# Fitting a helical minibinder to a HEAT repeat protein

How do you grip a greasy patch bordered by charges? On this PBS lyase HEAT domain repeat protein from Thiocapsa marina, helices expose alanines, leucines and isoleucines next to lysine, arginine and glutamate. A binder has to cover the former without stranding the latter away from water.

Target sequence: MGGFLVTPSMVIKCLAAIALGESRLDGALDLVRARWNAEPVKRGAAAHLSLRAAALHRSEAALDWLVSFVGDADRASEHVAIAELGAYRNNARQRKRLRGVVAERGNPRLGAANAKAFPPPTPGT

Starting binder, 65 residues: QFKEKFKKMSPSEAISYVLSLLPIIRAERASGDSGSSSSSLREILEVLADLFEIAWEMDADDDDQ

The two are predicted to dock like this:
């Protein structure tokens, strides 16, 4: 990511996305997904805030949505979704689920991204 | 209405306001089934929906030109 500038509108977007995700209300997830769909630049930092909000929401629907970016070759931002799902790296169920989805894709770049976001558990952590 | 008030805020006032919501959200969530006692969480959700829309409007005005 080159040339990232922090603007007041970007700071407000970040904070709003965090707040929406942490609210854990069902309506919040709907807003997050609608913003993603409305965002014209799917590879931009603003669009990726919707993925961050979903990861913070932690609902089954939010995690399903994030995983859909990894499982569908036609969707943008699969590497960002994998990185955000890394917040669940100590959750055995989610680790196993994502490994399966990535294996079905057969994409070595996704495999490398998965290994980075979900490194082998270390003893004592 | 919140939208009109928020549009009149300076960027630093807006940032401070959103920052002040995070501890409230965390406290309401930590108090258990936050949806039951918390018309405040539902009201906060409406405010956050407005903030999302306004922040993107600010960005569209500044960045696309």
């Amino acid at each position: 990511m080159g040339g990232f500038l922090v603007t007041p509108s970007m700071v407000i977007k970040c904070l709003a996305a965090i707040a929406l995700g942490e609210s854990r209300l069902d309506g919040a997830l709907d807003l997050v997904r609608a913003r993603w769909n409305a965002e014209p630049v799917k590879r931009g930092a603003a669009a990726h805030l919707s993925l961050r909000a979903a990861a913070l929401h932690r609902s089954e629907a939010a995690l399903d949505w994030l995983v859909s970016f990894v499982g569908d070759a036609d969707r943008a931002s699969e590497h960002v979704a994998i990185a955000e799902l890394g917040a669940y790296r100590n959750n055995a169920r989610q680790r196993k689920r994502l490994r399966g989805v990535v294996a079905e894709r057969g994409n070595p770049r996704l495999g490398a991204a998965n290994a980075k976001a979900f490194p082998p558990p270390t003893p004592g952590t | 209405q919140f939208k009109e008030k928020f549009k009149k805020m300076s960027p630093s006032e807006a940032i401070s306001y959103v920052l002040s919501l995070l501890p409230i959200i965390r406290a309401e969530r930590a108090s258990g089934d936050s949806g039951s006692s918390s018309s405040s969480l539902r009201e906060i959700l409406e405010v956050l929906a407005d903030l999302f829309e306004i922040a993107w409007e600010m960005d569209a005005d500044d960045d696309d030109q």

Every structure and outcome here is a computed prediction, and none comes from an experiment.

The binder lays helices 2 and 3 across the site. Each step makes replacements in the incumbent, the best binder so far, and is compared with it.

## The hydrophobic center and its edges

Problem: Binder I25 touches target A19, E22 and S23, R29 pairs with target E22, and F52 covers target A16, A17, L20 and R35. L51 has no steady partner. What does I25L+R29D+L51K+F52Y do?

Solution: Predicted affinity is lower, and no reliable pose emerges. One suspect is D29, which would face a like charge in target E22.

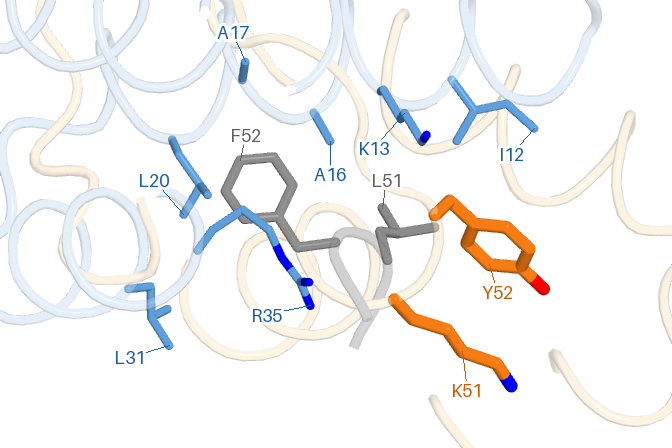
F52Y and L51K overlaid on the incumbent's pose near target A16, L20 and R35, with old side chains gray, new ones orange and target residues blue. Only one of the repeated predictions is pictured each time, with dashes for its possible hydrogen bonds; the description keeps to bonds found in a majority of the models.

Problem: Binder L22 touches target I18 and A19, A49 meets target L31, and F52 sits centrally. W56 lies against target K13, R35 and A46 and hydrogen-bonds to E39. How does L22Y+A49I+F52W+W56E fare?

Solution: Predicted affinity is about the same, so the incumbent stays. Y22 hydrogen-bonds to target L15's backbone, I49 reaches target R35, and W52 adds target K13 and L49. E56 pairs with target R35 but sits near E39, and binder R29 loses its salt bridge. Gains and losses may cancel.

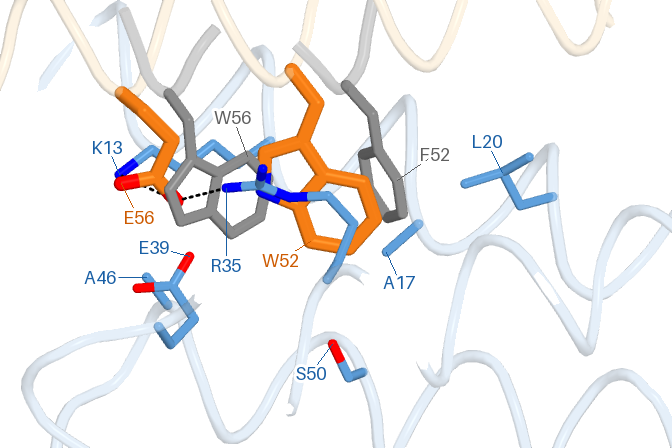
F52W and W56E beside target K13, R35 and E39.

Problem: Binder L19, L22, L48 and A49 together cover target L15, I18, A19, L20 and L31. What follows from L19M+L22E+L48I+A49S?

Solution: The variant is expected to be a weaker binder. Its placement is uncertain, but glutamate and serine plausibly suit this nonpolar surface poorly.

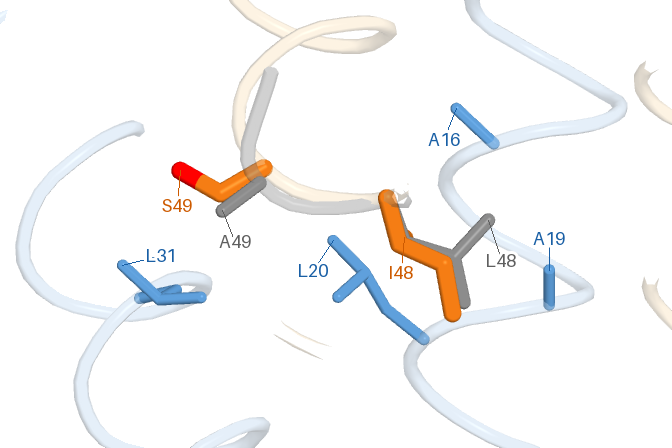
L48I and A49S near target A19, L20 and L31.

Problem: Binder L45 rests on target L25, G27, A28 and L31. What about L45V alone?

Solution: It is predicted to bind more weakly, without a dependable pose. In this background, valine may be too short to replace leucine's contacts.

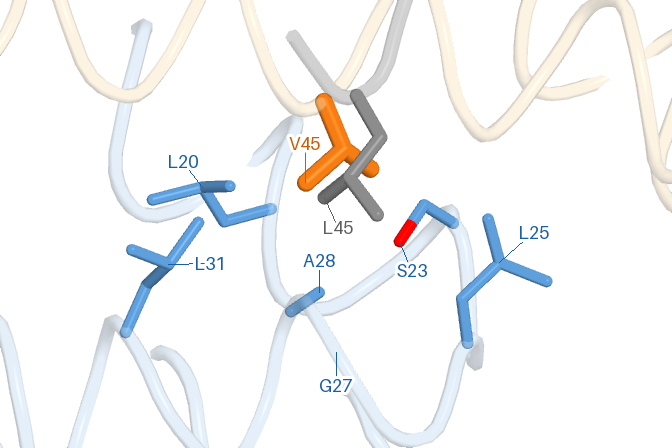
L45V near target L25, A28 and L31.

Problem: Binder I15 touches target V11 and I12, I25 spans target A19, E22 and S23, L41 meets target L25, and D59 pairs with target K13. How does I15L+I25L+L41R+D59N compare?

Solution: Predicted affinity falls, and the pose is unresolved. Removing a salt bridge or charging a nonpolar contact could each contribute.

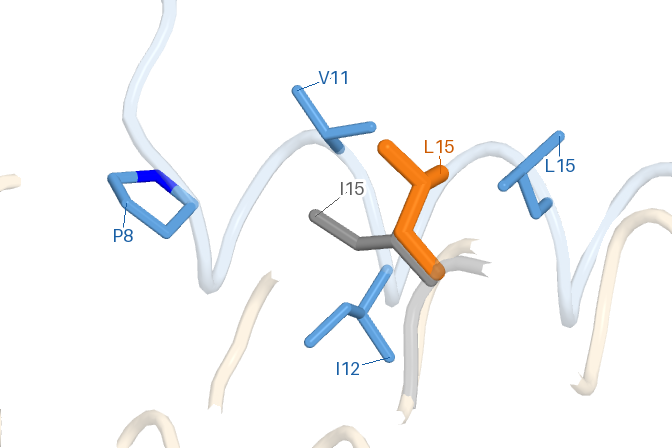
I15L beside target V11, I12 and L15.

Problem: Binder L22, L41 and L48 cover target I18, A19, L20 and L25, while R29 holds target E22. What happens with L22G+R29I+L41S+L48T?

Solution: Weaker binding is predicted, with no trustworthy pose. Three leucines and a charge pair go at once, so the cause cannot be isolated.

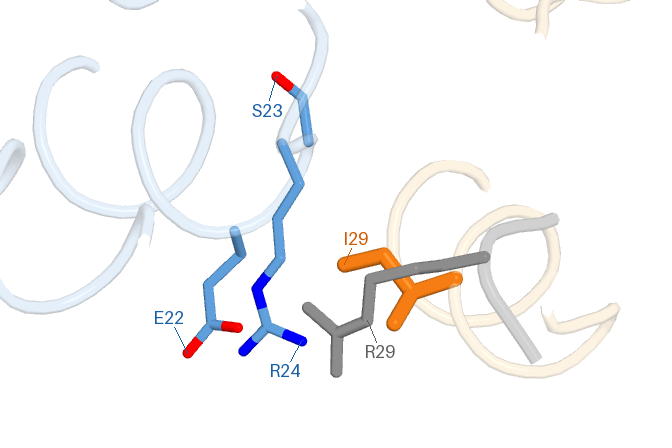
R29I beside target E22, S23 and R24.

Problem: Binder L48 lies on target A19 and L20. What does L48A do by itself?

Solution: Predicted affinity is lower. No clear pose results, but alanine probably leaves a gap that leucine filled.

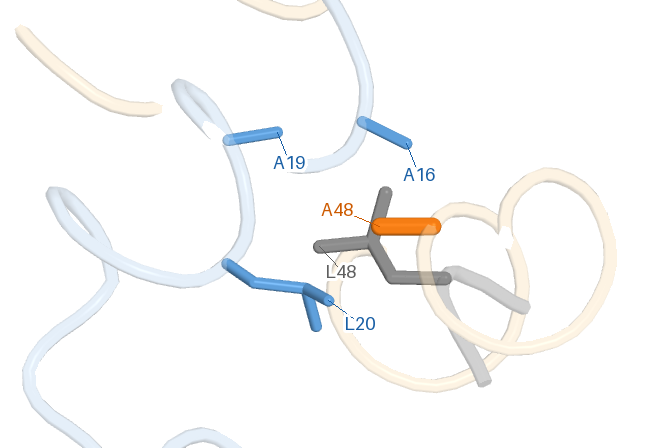
L48A near target A16, A19 and L20.

## Helix 3 and the charged rim

Problem: Binder F52, W56 and D59 work around target K13 and R35, while V47 has no steady contact. What comes of V47L+F52W+W56K+D59N?

Solution: This variant is predicted to bind more weakly and lacks a settled pose. Adding positive charge and removing negative charge near two basic target residues is a plausible cause.

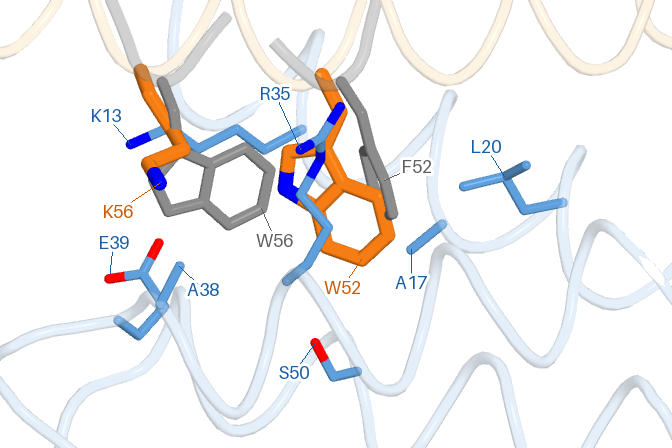
F52W and W56K near target K13, R35 and E39.

Problem: Binder W56 contacts target K13, R35, E39 and A46. How does W56R fare alone?

Solution: Expect a weaker binder, with no reliable placement. Arginine could pair with target E39, but repulsion from K13 and R35 may outweigh that.

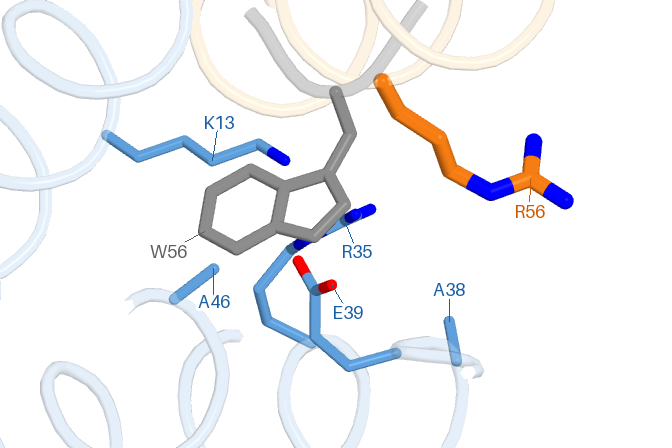
W56R among target K13, R35 and E39.

Problem: Binder L45 sits by target A28 and L31, F52 by target A16 and L20, and W56 on the charged rim. L51 has no steady partner. What does L45V+L51T+F52W+W56V give?

Solution: Predicted affinity is much higher, and all four replacements enter the new incumbent. W52 extends to target K13 and L49, V56 keeps target K13 and R35, V45 meets target L20 and A28, and T51 grazes target I12 and A16.

A larger ring at 52 may fit best with a small, uncharged neighbor at 56, though no replacement can claim the credit. L45V lowered predicted affinity alone, so context evidently matters.

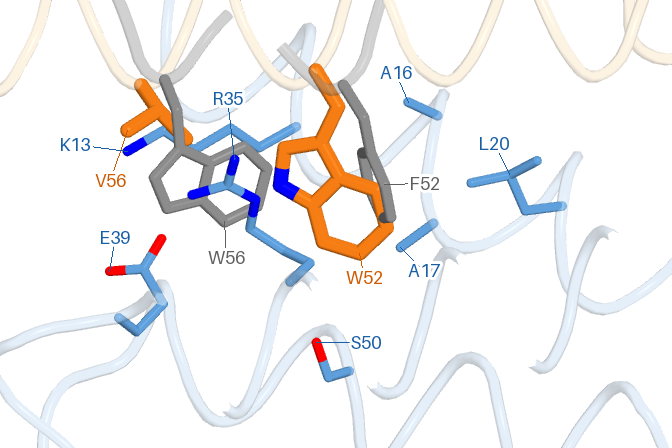
F52W and W56V near target K13, A16, L20 and R35.

Problem: Binder D62, late in helix 3, has no steady target contact. Does D62E matter?

Solution: Predicted affinity hardly moves, and the incumbent stays. E62 keeps the charge and likewise finds no partner.

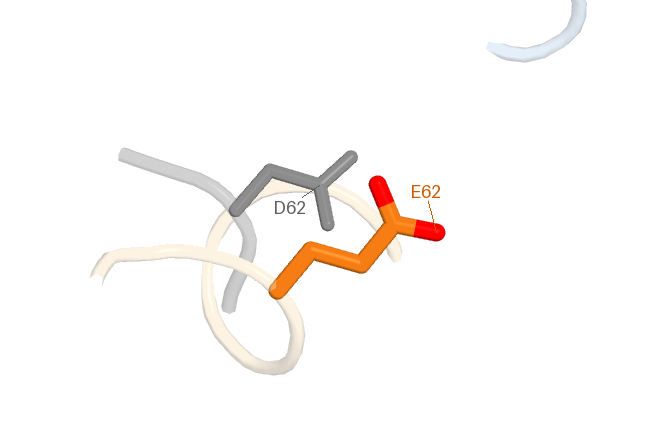
D62E, with no target residue close enough to draw.

## Helix 2 and the surrounding contacts

Problem: Binder V18 touches target L15. What is the effect of V18A?

Solution: The design is predicted to bind far more weakly. A18 still touches target L15, so the contacts alone do not explain the drop. The missing methyl groups may loosen packing at the interface or within the binder.

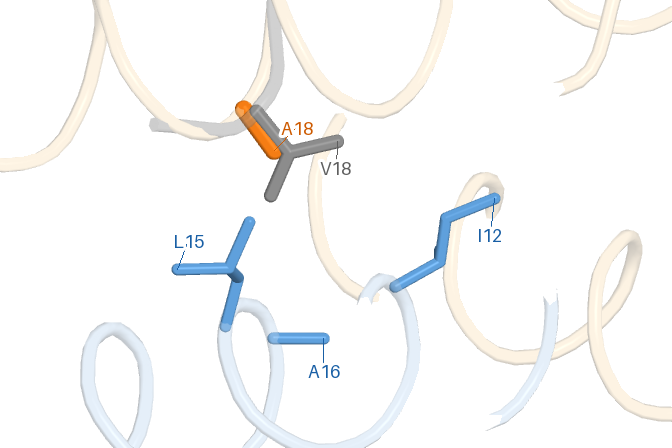
V18A beside target I12, L15 and A16.

Problem: Binder P11 touches target P8, I25 meets target E22 and S23, and W52 spans the center. Loop residue G35 has no steady contact. What about P11Q+I25T+G35F+W52N?

Solution: Predicted affinity drops sharply, and no convincing pose remains. Losing the broad tryptophan ring is a likely contributor.

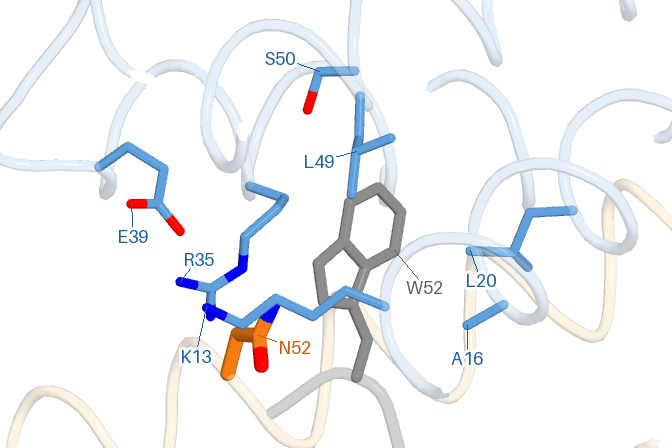
W52N overlaid on the incumbent's pose near target A16, L20 and R35.

Problem: Binder F6 touches target I12, which A14 only brushes. A55 sits against target S9, I12 and K13, next to the central W52. How does F6Y+A14Y+W52S+A55N fare?

Solution: It is expected to be a much weaker binder, with an uncertain pose. Serine cannot cover what tryptophan did, and larger residues at 14 and 55 may crowd target I12.

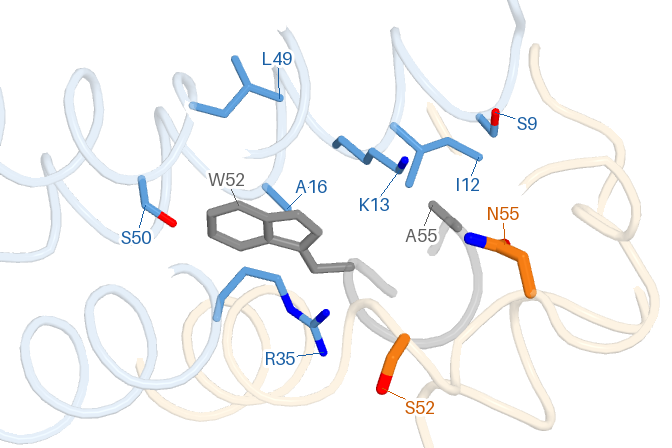
W52S and A55N overlaid on the incumbent's pose near target I12, K13 and A16.

Problem: Binder I25 contacts target E22 and S23. What does I25V change?

Solution: The variant is predicted to bind more tightly and becomes the incumbent. V25 touches only target S23, while binder R42 gains contact with target L25. The shorter side chain may let this end settle closer.

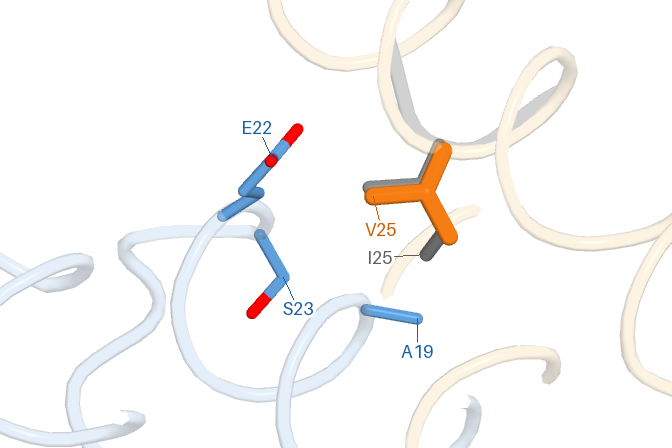
I25V near target A19, E22 and S23.

Problem: Binder P11, V25 and R42 touch target P8, S23 and L25 respectively, and R26 pairs with target E22. What follows from P11R+V25S+R26K+R42E?

Solution: Predicted affinity is far lower, with no secure pose. Serine may give up useful packing at 25, but the other replacements could matter as much.

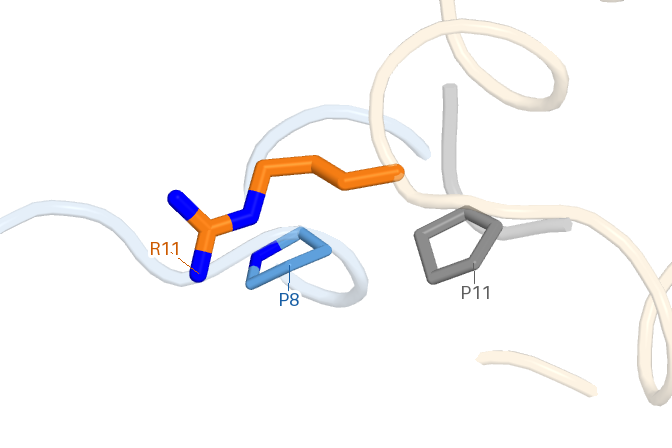
P11R beside target P8.

Problem: Binder P11 touches target P8 and T51 grazes target I12 and A16, while V47 and D63 have no steady partners. How does P11S+V47K+T51A+D63L compare?

Solution: Predicted binding is essentially unchanged, so the incumbent holds. S11 still meets target P8, A51 brushes target I12, and K47 and L63 find no partners. These positions seem peripheral.

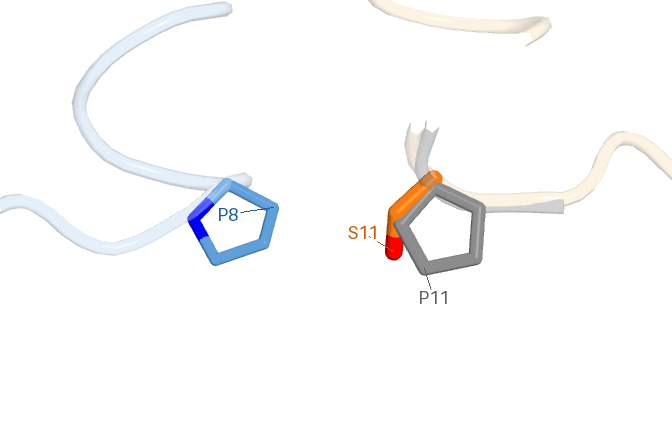
P11S beside target P8.

Problem: Binder F6, V18 and R42 touch target I12, L15 and L25 respectively, and L48 covers target A19 and L20. What does F6M+V18S+R42F+L48K do?

Solution: Much weaker binding is predicted, and the pose is in doubt. Polar replacements hit 18 and 48, both already sensitive to alanine, and probably disrupt nonpolar packing.

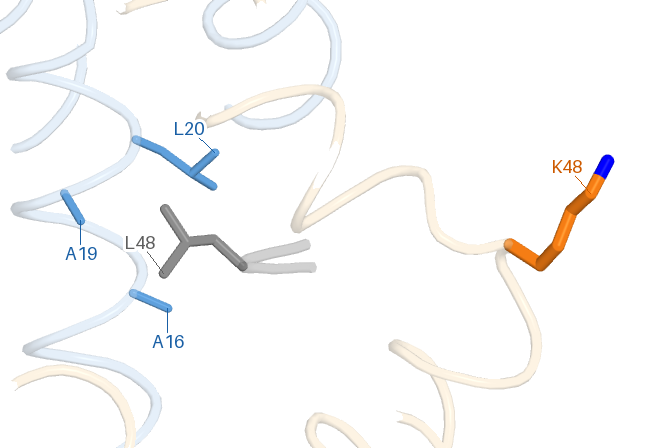
L48K overlaid on the incumbent's pose near target A16, A19 and L20.

## What the target wants

The best design carries I25V+L45V+L51T+F52W+W56V. It has a confidently modelled interface and is predicted to bind far more tightly than the start.

Final binder: QFKEKFKKMSPSEAISYVLSLLPIVRAERASGDSGSSSSSLREIVEVLADTWEIAVEMDADDDDQ

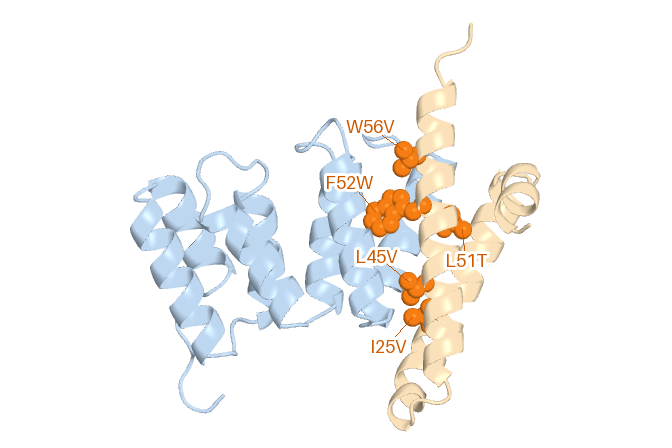
The final complex, with the target pale blue, the binder pale orange and side chains that differ from the start as orange spheres.

The predictions favor a nonpolar center. Binder W52 spreads over target A16, A17, L20 and L49, L48 covers target A19 and L20, and V18 meets target L15. Binder F6, I15, L19 and L22 extend that surface. Valine suits position 25, while valines at 45 and 56 are supported only in combination with W52 and T51.

At the rim, the model keeps binder R26 and R29 paired with target E22, and binder D59 with target K13, though none is tested alone. Binder positions 11, 47, 51, 62 and 63 tolerate some change.

The predictions argue against shrinking binder 18 or 48 and against positive charge at 56. Less directly, they disfavor small polar residues at 52 and charges over the hydrophobic patch.